# Antibody edits against an actinomycete IclR-ED domain

Target, an IclR-ED domain-containing protein from Actinomycetes: MGRPSVAHATATGKVMLAFGAGGLPSVPLAARTRRTITTRAALEQELERVRARGWAESIGEREDDLNAVAAPISDNRSAPVAILGVQGPASRFNAKRIRAAIVLLREHAEGLSAALGARRPV

Starting antibody Fv: VH: EVQLLESGGGLEQPGGSLRLSCVVSGFTDSTYFMNWVRQAPGKGLEWVAIIITRTNKKYHADSVKGRFTISRDDSKNTLFLQMNNLRAEDTAVYYCTTDNTEQPEQYPEFWGQGTLVTVSS VL: DIVMTQSPLSLPVSPGEPASISCRSTQSLESFGVSLLDWYLQKPGQSPQLLIYLDSNRASGVPDRFSGSGSGTYFTLKISRVEAEDFGVYYCVQDFDDSSTFGQGTKLEIK

Predicted starting complex, target first:
Amino acid sequence: MGRPSVAHATATGKVMLAFGAGGLPSVPLAARTRRTITTRAALEQELERVRARGWAESIGEREDDLNAVAAPISDNRSAPVAILGVQGPASRFNAKRIRAAIVLLREHAEGLSAALGARRPV
Amino acid sequence: EVQLLESGGGLEQPGGSLRLSCVVSGFTDSTYFMNWVRQAPGKGLEWVAIIITRTNKKYHADSVKGRFTISRDDSKNTLFLQMNNLRAEDTAVYYCTTDNTEQPEQYPEFWGQGTLVTVSS
Amino acid sequence: DIVMTQSPLSLPVSPGEPASISCRSTQSLESFGVSLLDWYLQKPGQSPQLLIYLDSNRASGVPDRFSGSGSGTYFTLKISRVEAEDFGVYYCVQDFDDSSTFGQGTKLEIK
């Protein structure tokens, strides 16, 4: 039997949930830290923000001192085929580096998606 | 639209206290950090303090450490600077600044108009 | 602490002439292949306004006569042809650590 899903607590998992074909996880949303999203309603609100802005974050949500951001890479059907992400300890990957990384991730993910034939978001 | 409104500046005696406020409109959960930056008359910009919104971690410049405290009210997007034991060198215009990641195509940074603090001996 | 040092501190220039302002940091500002260095302009009586972010990217509405470049510890802001609205004080600022250290400012003024 597999382990409980932690996709709700990771940046890459949130990208898969937001842009993938599947619905929300059927299993309980395990609390990994006091910052973990543990209700389906709160997770859906987070995923709507992820869909609107084009990237996901996990700020101490899987582990207290672990920060991550991620963006989807899509093909000509605009479905995710890969995920580009950056993660690290909060001491090295602080709020200022997170903001810089978001800019770079969106540019690189959009460039790779365009090379695969995806439509550019407006 | 993002707007920042500072208040709470004024004239104070050395050793006195003031509390600055900055109300940020147009944000919800999109802000990664908020700062206070000051500018003494005729001088350059000096960073004073930062709060990291996701974690509530706080950092202060050495020149104000132990006297000033940055804080915020999470529910209202209001930033505060409690200034205790004021000195003449604290005389400056105090700006609040913030980011907003709701506009993912840009690298936004927003500044208020500033509030003047005068400390005269 | 990361110290930011600007040069020159005062730069007299006539409208239509180019201008160049440098900024040095005491340690590398590089992360993810870019430098976490911004440039601001403060016009008299106004709040600072962002010109350049992440070393070389123009903020929205900033004319293309402004350009930023640099690497590691040395950065340059160039104005290809100074216009009347460009006069004021220019600041570099590092966003590499939790503090935001500013340079001293460079006053661009009419010659």

The site centres on a target helix, A95 to R106, which mixes positive and nonpolar side chains. Nearby lie another helix carrying R49 to R53, a loop with G54 and W55, and a strand with E57 and I59.

All structures and changes in binding described here are predictions, not measurements. Numbering is sequential along each chain. Each trial edits the reference, the best design so far, and is compared with it.

## Heavy-chain contacts with the strand and helix

Problem: Heavy-chain R54, in CDR-H2, forms a salt bridge with target E57, a backbone hydrogen bond with R35 and a contact with I59. What does R54K do?

Solution: Predicted binding is reduced. Lysine keeps only the salt bridge, suggesting that charge alone cannot replace arginine's reach and broad, hydrogen-bonding tip.

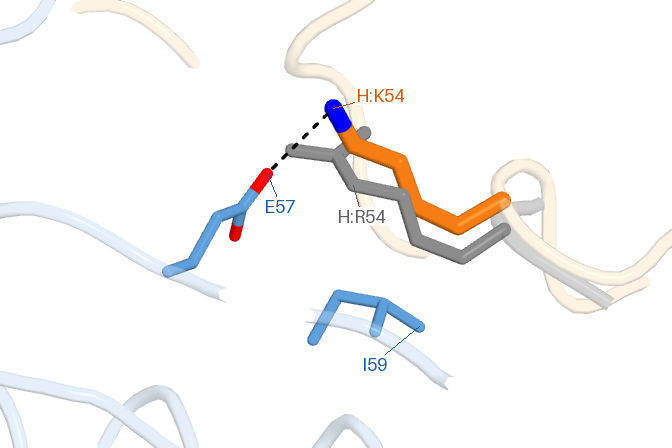
Heavy-chain R54K near target E57 and I59, with the old side chain gray, the new one orange and target residues blue. In every panel, a dashed line is a polar contact in that particular model; a bond that most other predictions lack is treated as absent in the text.

Problem: Heavy-chain D99, in CDR-H3, rests against target R99. How does D99V fare?

Solution: Predicted binding is essentially unchanged, and the reference stays. Valine touches the same arginine, so this contact seems not to need a negative charge.

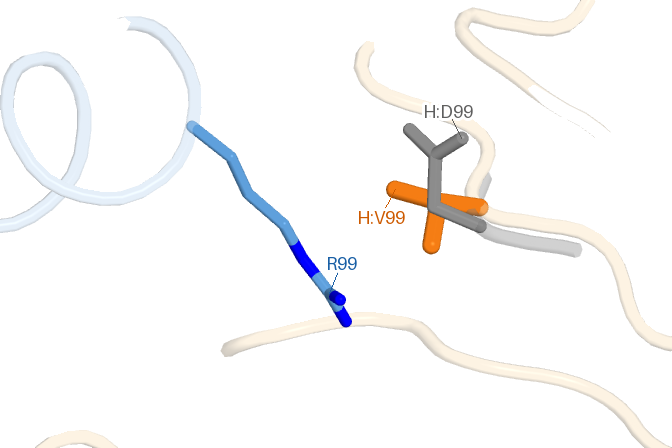
Heavy-chain D99V beside target R99.

Problem: Heavy-chain F33, in CDR-H1, lies against target A95, K96 and R99. What follows from F33D?

Solution: The variant is predicted to bind far more weakly, and no reliable bound arrangement emerges. Despite the nearby positive charges, the position probably needs a ring covering the alanine and the nonpolar stems of lysine and arginine.

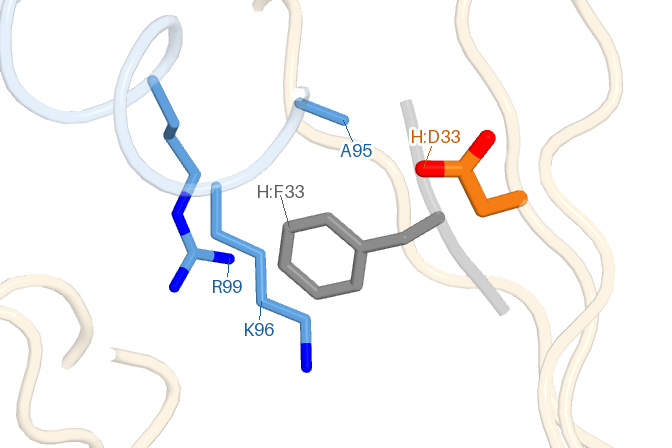
Heavy-chain F33D with target A95, K96 and R99.

## CDR-H3 and the surrounding loops

Problem: In heavy-chain CDR-H3, P104 touches target R106, while Y107 hydrogen-bonds to target R99 and contacts V103. What do P104Q and Y107W do together?

Solution: Predicted binding is improved, and this pair becomes the reference. Glutamine meets target R53 and G54 and makes a backbone hydrogen bond with R106. Tryptophan lies against target W55, R99 and I102, plausibly covering nonpolar surface better. Light-chain D38 also gains a salt bridge to target R99. This trial cannot divide the credit between the edits.

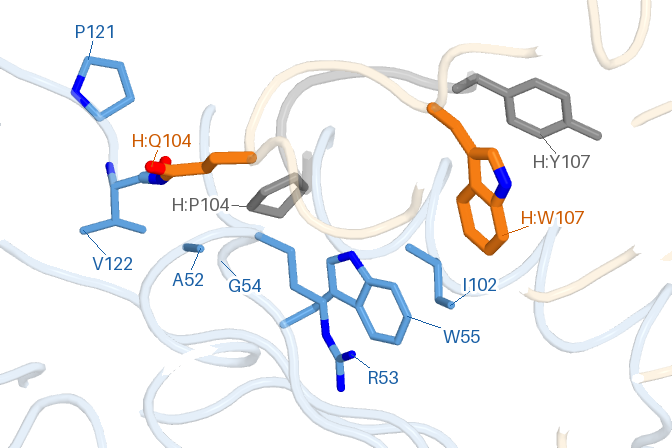
Heavy-chain P104Q and Y107W near target R53, G54, W55 and I102, with the old binder laid onto the new pose.

Problem: Heavy-chain W107 now touches target W55, R99 and I102. What happens with W107Y alone?

Solution: The edit is expected to hurt. Tyrosine recovers its hydrogen bond to target R99 and contact with V103, but leaves W55 and I102. Tryptophan's wider ring appears worth more than that bond.

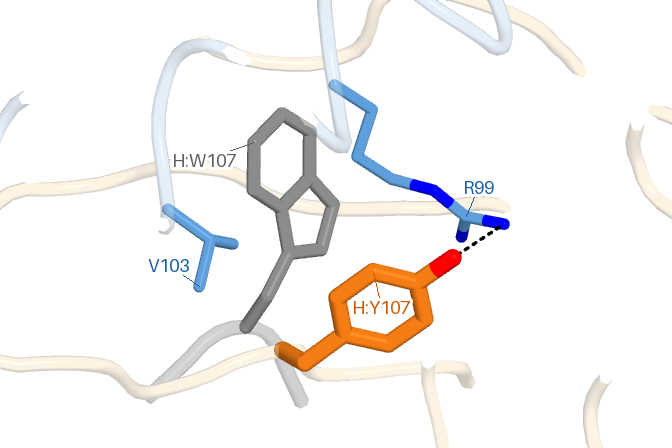
Heavy-chain W107Y with target R99 and V103, the old binder laid onto the new pose.

Problem: Heavy-chain R54 retains its contacts with target R35, E57 and I59, and sits near the like-charged R53. How does R54W compare?

Solution: Weaker binding is predicted. Tryptophan touches target R35, I59, A95 and I98 but gives up the salt bridge and hydrogen bond. Since lysine also falls short, arginine's combination of charge, hydrogen bonding and surface contact probably matters.

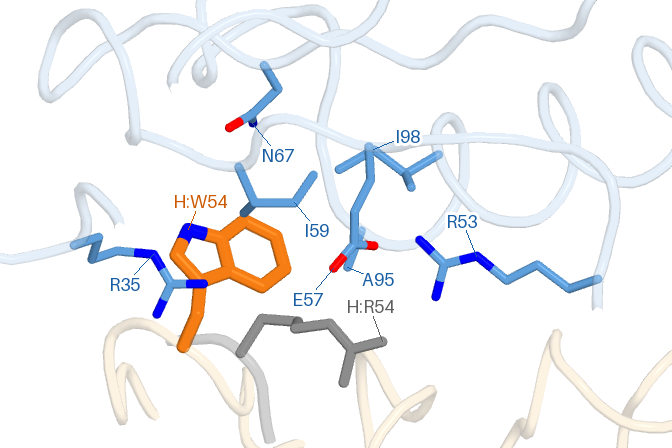
Heavy-chain R54W among target R35, R53, E57, I59, A95 and I98.

Problem: Heavy-chain W107 spans target W55, R99 and I102, while light-chain S31, in CDR-L1, grazes target R97. What comes of heavy-chain W107F with light-chain S31G?

Solution: Predicted binding is reduced. Phenylalanine engages only target R99, glycine makes no lasting contact, and light-chain D38 loses its salt bridge. The smaller ring is a plausible cause, though the glycine may contribute.

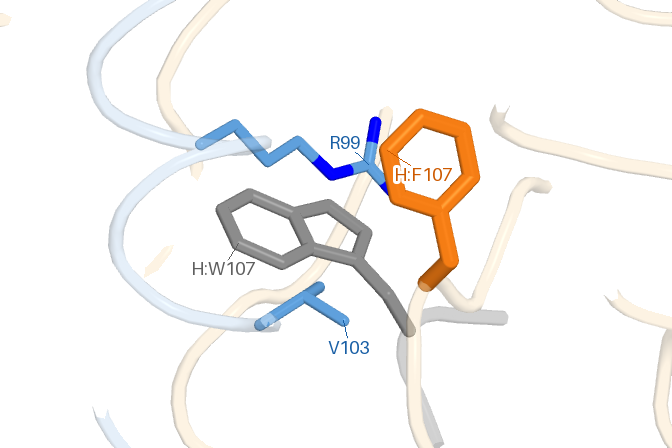
Heavy-chain W107F with target R99 and V103, the old binder laid onto the new pose.

Problem: Heavy-chain E105, in CDR-H3, makes a backbone hydrogen bond with target R106. What does E105W do?

Solution: This variant is predicted to bind more tightly and becomes the reference. Tryptophan settles against target G54, W55, A71, I102, L105 and R106, and its backbone bonds to that of R53. Heavy-chain Q104 trades its bond with target R106 for one to the R51 backbone. The ring likely fills a largely nonpolar hollow that suits glutamate poorly.

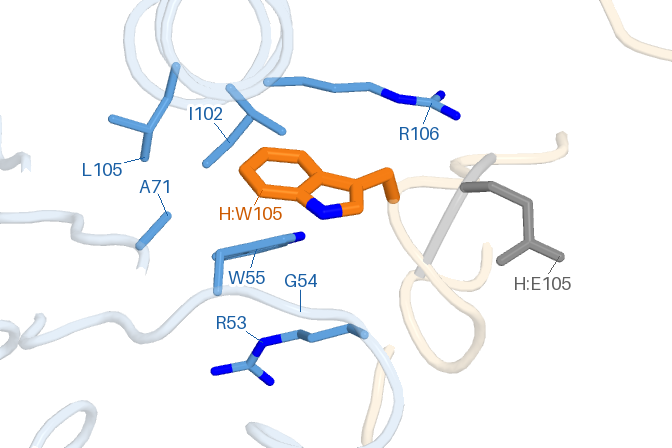
Heavy-chain E105W among target R53, G54, W55, A71, I102, L105 and R106.

Problem: Heavy-chain Q104 now hydrogen-bonds to the backbone of target R51 and A52. Light-chain D98, in CDR-L3, brushes target N94 and K96. How does heavy-chain Q104P fare with light-chain D98Y?

Solution: Predicted binding is greatly reduced, with no dependable placement of the antibody. Proline lacks both a side-chain amide and a backbone NH, which could explain the loss, but the two edits are not separated here.

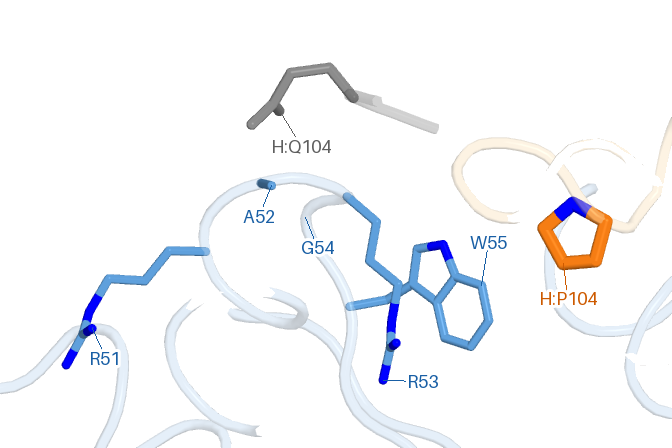
Heavy-chain Q104P near target R51 to W55, with the variant laid onto the earlier design's pose.

Problem: Heavy-chain W107 still meets target W55, R99 and I102, and light-chain S31 now hydrogen-bonds to target R97. What about heavy-chain W107Y with light-chain S31A?

Solution: The pair is expected to hurt badly. Tyrosine touches target R99 and V103, while alanine meets R97 without a hydrogen bond. Heavy-chain Q104 also loses its bonds to target R51 and A52, suggesting a shifted CDR-H3. Either edit could contribute.

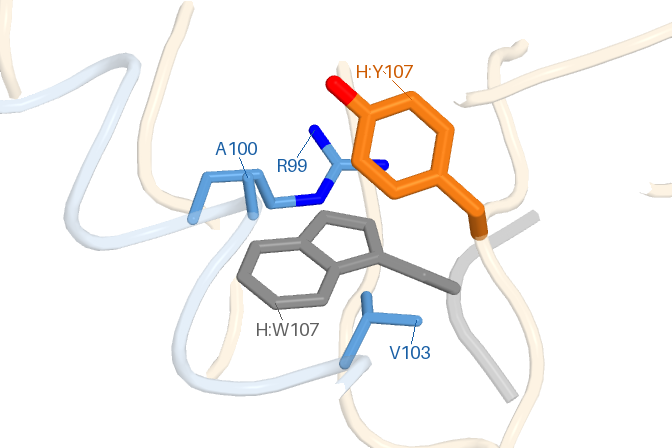
Heavy-chain W107Y with target R99, A100 and V103, the old binder laid onto the new pose.

## The light-chain edge

Problem: Light-chain V34, in CDR-L1, touches target A100 and L104. What is the effect of V34I?

Solution: Predicted binding is about the same, so valine stays. Isoleucine meets the same residues, and its extra carbon apparently adds little on this nonpolar patch.

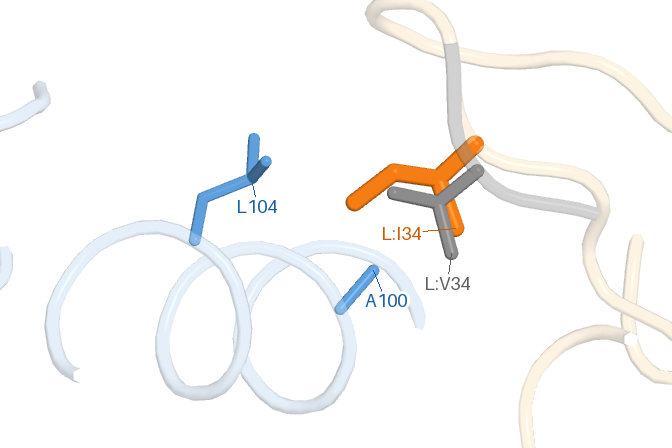
Light-chain V34I beside target A100 and L104.

Problem: Light-chain D98 makes only glancing contact with target N94 and K96. What does D98Y do alone?

Solution: The variant is predicted to bind more weakly. Tyrosine rests on target N94, but light-chain D97 loses its backbone hydrogen bond with target K96. Aspartate may support the loop's shape or complement the nearby positive charge.

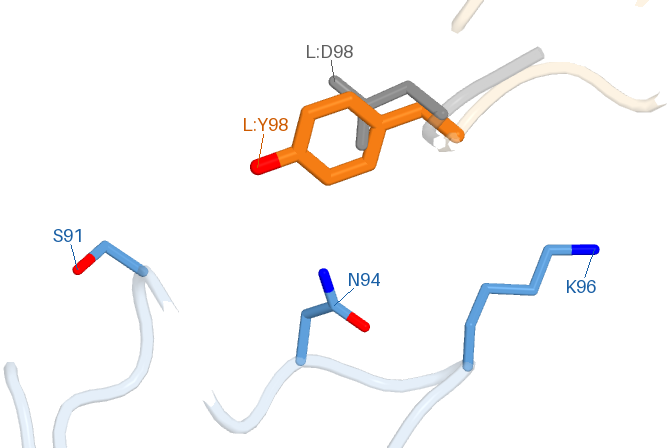
Light-chain D98Y near target S91, N94 and K96.

## Heavy-chain loops along the helices

Problem: Heavy-chain W107 contacts target W55, R99 and I102. With heavy-chain W105 present, how does W107Y alone fare?

Solution: Predicted binding is sharply reduced, even without the light-chain S31A edit. Tyrosine again bonds to target R99 and touches V103, while heavy-chain Q104 loses its bond to target R51. The larger ring may help hold the whole loop in place.

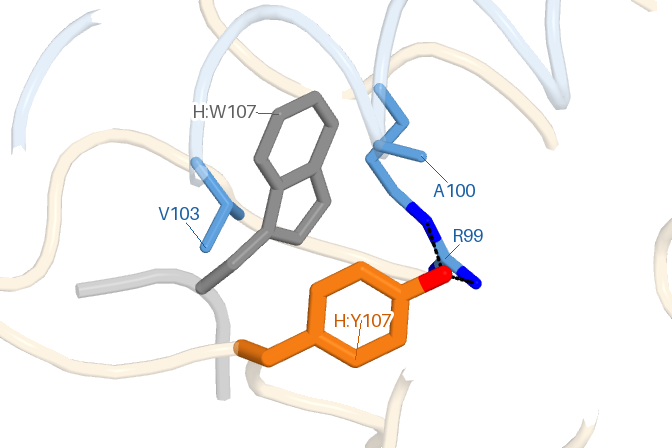
Heavy-chain W107Y with target R99, A100 and V103, the old binder laid onto the new pose.

Problem: Heavy-chain Q104 bonds to the backbone of target R51 and A52. What follows from Q104P alone?

Solution: Much weaker binding is predicted, so this edit could by itself account for the earlier result with light-chain D98Y. Proline lies against target W55 and I102, and heavy-chain W105 loses its hold on target R53 and G54. Glutamine probably anchors the loop so that its neighbour can seat fully.

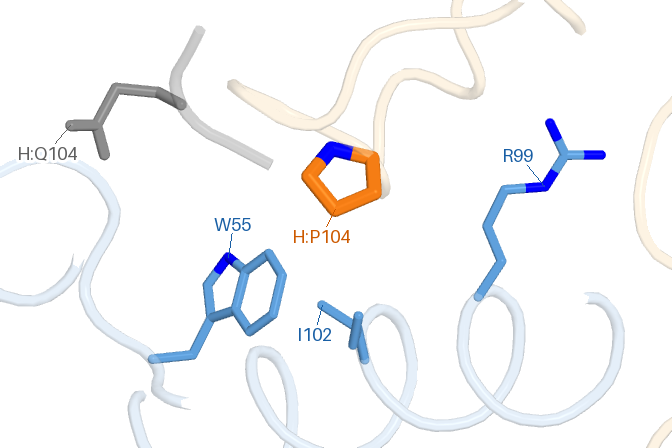
Heavy-chain Q104P with target W55, R99 and I102, the old binder laid onto the new pose.

Problem: Heavy-chain I52, in CDR-H2, touches target A95. What does I52L do?

Solution: The edit is expected to hurt greatly. Leucine still meets target A95, so its own contacts do not explain the drop. Heavy-chain Y32, T101 and Q104 each lose contact with part of the site, hinting that the different branching disturbs neighbouring loops.

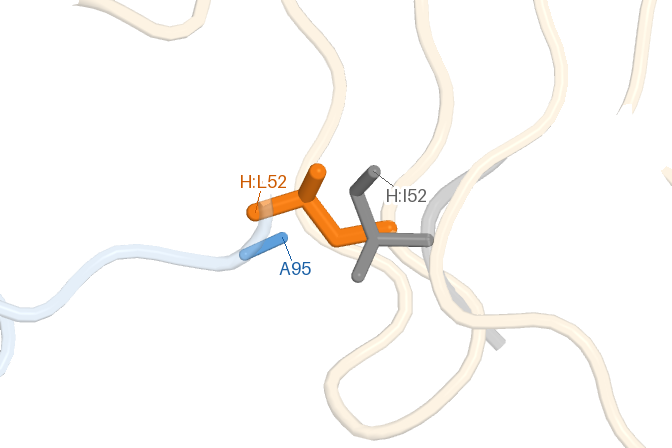
Heavy-chain I52L beside target A95.

## The whole interface

The best design carries heavy-chain P104Q, E105W and Y107W. It is predicted to bind far more tightly than the start, with a confidently modelled interface.

Final sequence: VH: EVQLLESGGGLEQPGGSLRLSCVVSGFTDSTYFMNWVRQAPGKGLEWVAIIITRTNKKYHADSVKGRFTISRDDSKNTLFLQMNNLRAEDTAVYYCTTDNTEQQWQWPEFWGQGTLVTVSS VL: DIVMTQSPLSLPVSPGEPASISCRSTQSLESFGVSLLDWYLQKPGQSPQLLIYLDSNRASGVPDRFSGSGSGTYFTLKISRVEAEDFGVYYCVQDFDDSSTFGQGTKLEIK

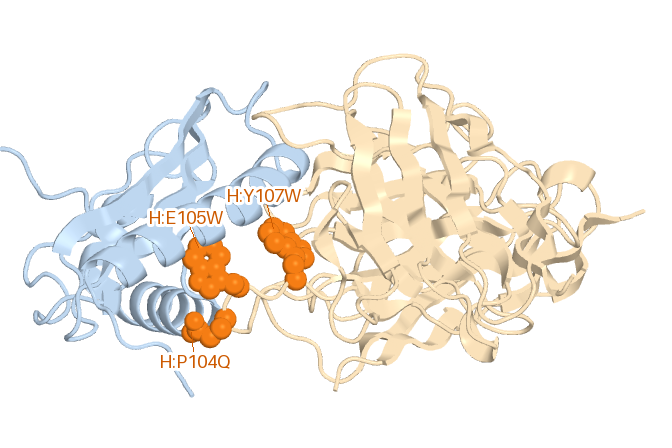
The final complex, with the target pale blue, the binder pale orange and side chains that differ from the start as orange spheres.

The predictions favor tryptophans at heavy-chain 105 and 107, covering the surface around target W55 and I102, with glutamine at heavy-chain 104 bonding to the target's R51 and A52 backbone. They also favor heavy-chain R54 opposite target E57, and heavy-chain F33 and I52 against target A95.

In the model, light-chain D38 and D95 pair with target R99, while CDR-L3 hydrogen-bonds to target K96 and R97. Valine or isoleucine suits light-chain 34, and aspartate or valine suits heavy-chain 99.

The predictions argue against smaller rings at heavy-chain 107, proline at 104, lysine or tryptophan at 54, aspartate at 33 and leucine at 52, as well as tyrosine at light-chain 98. Although this site is positively charged, the modelled gains come with broad ring contacts and backbone hydrogen bonds.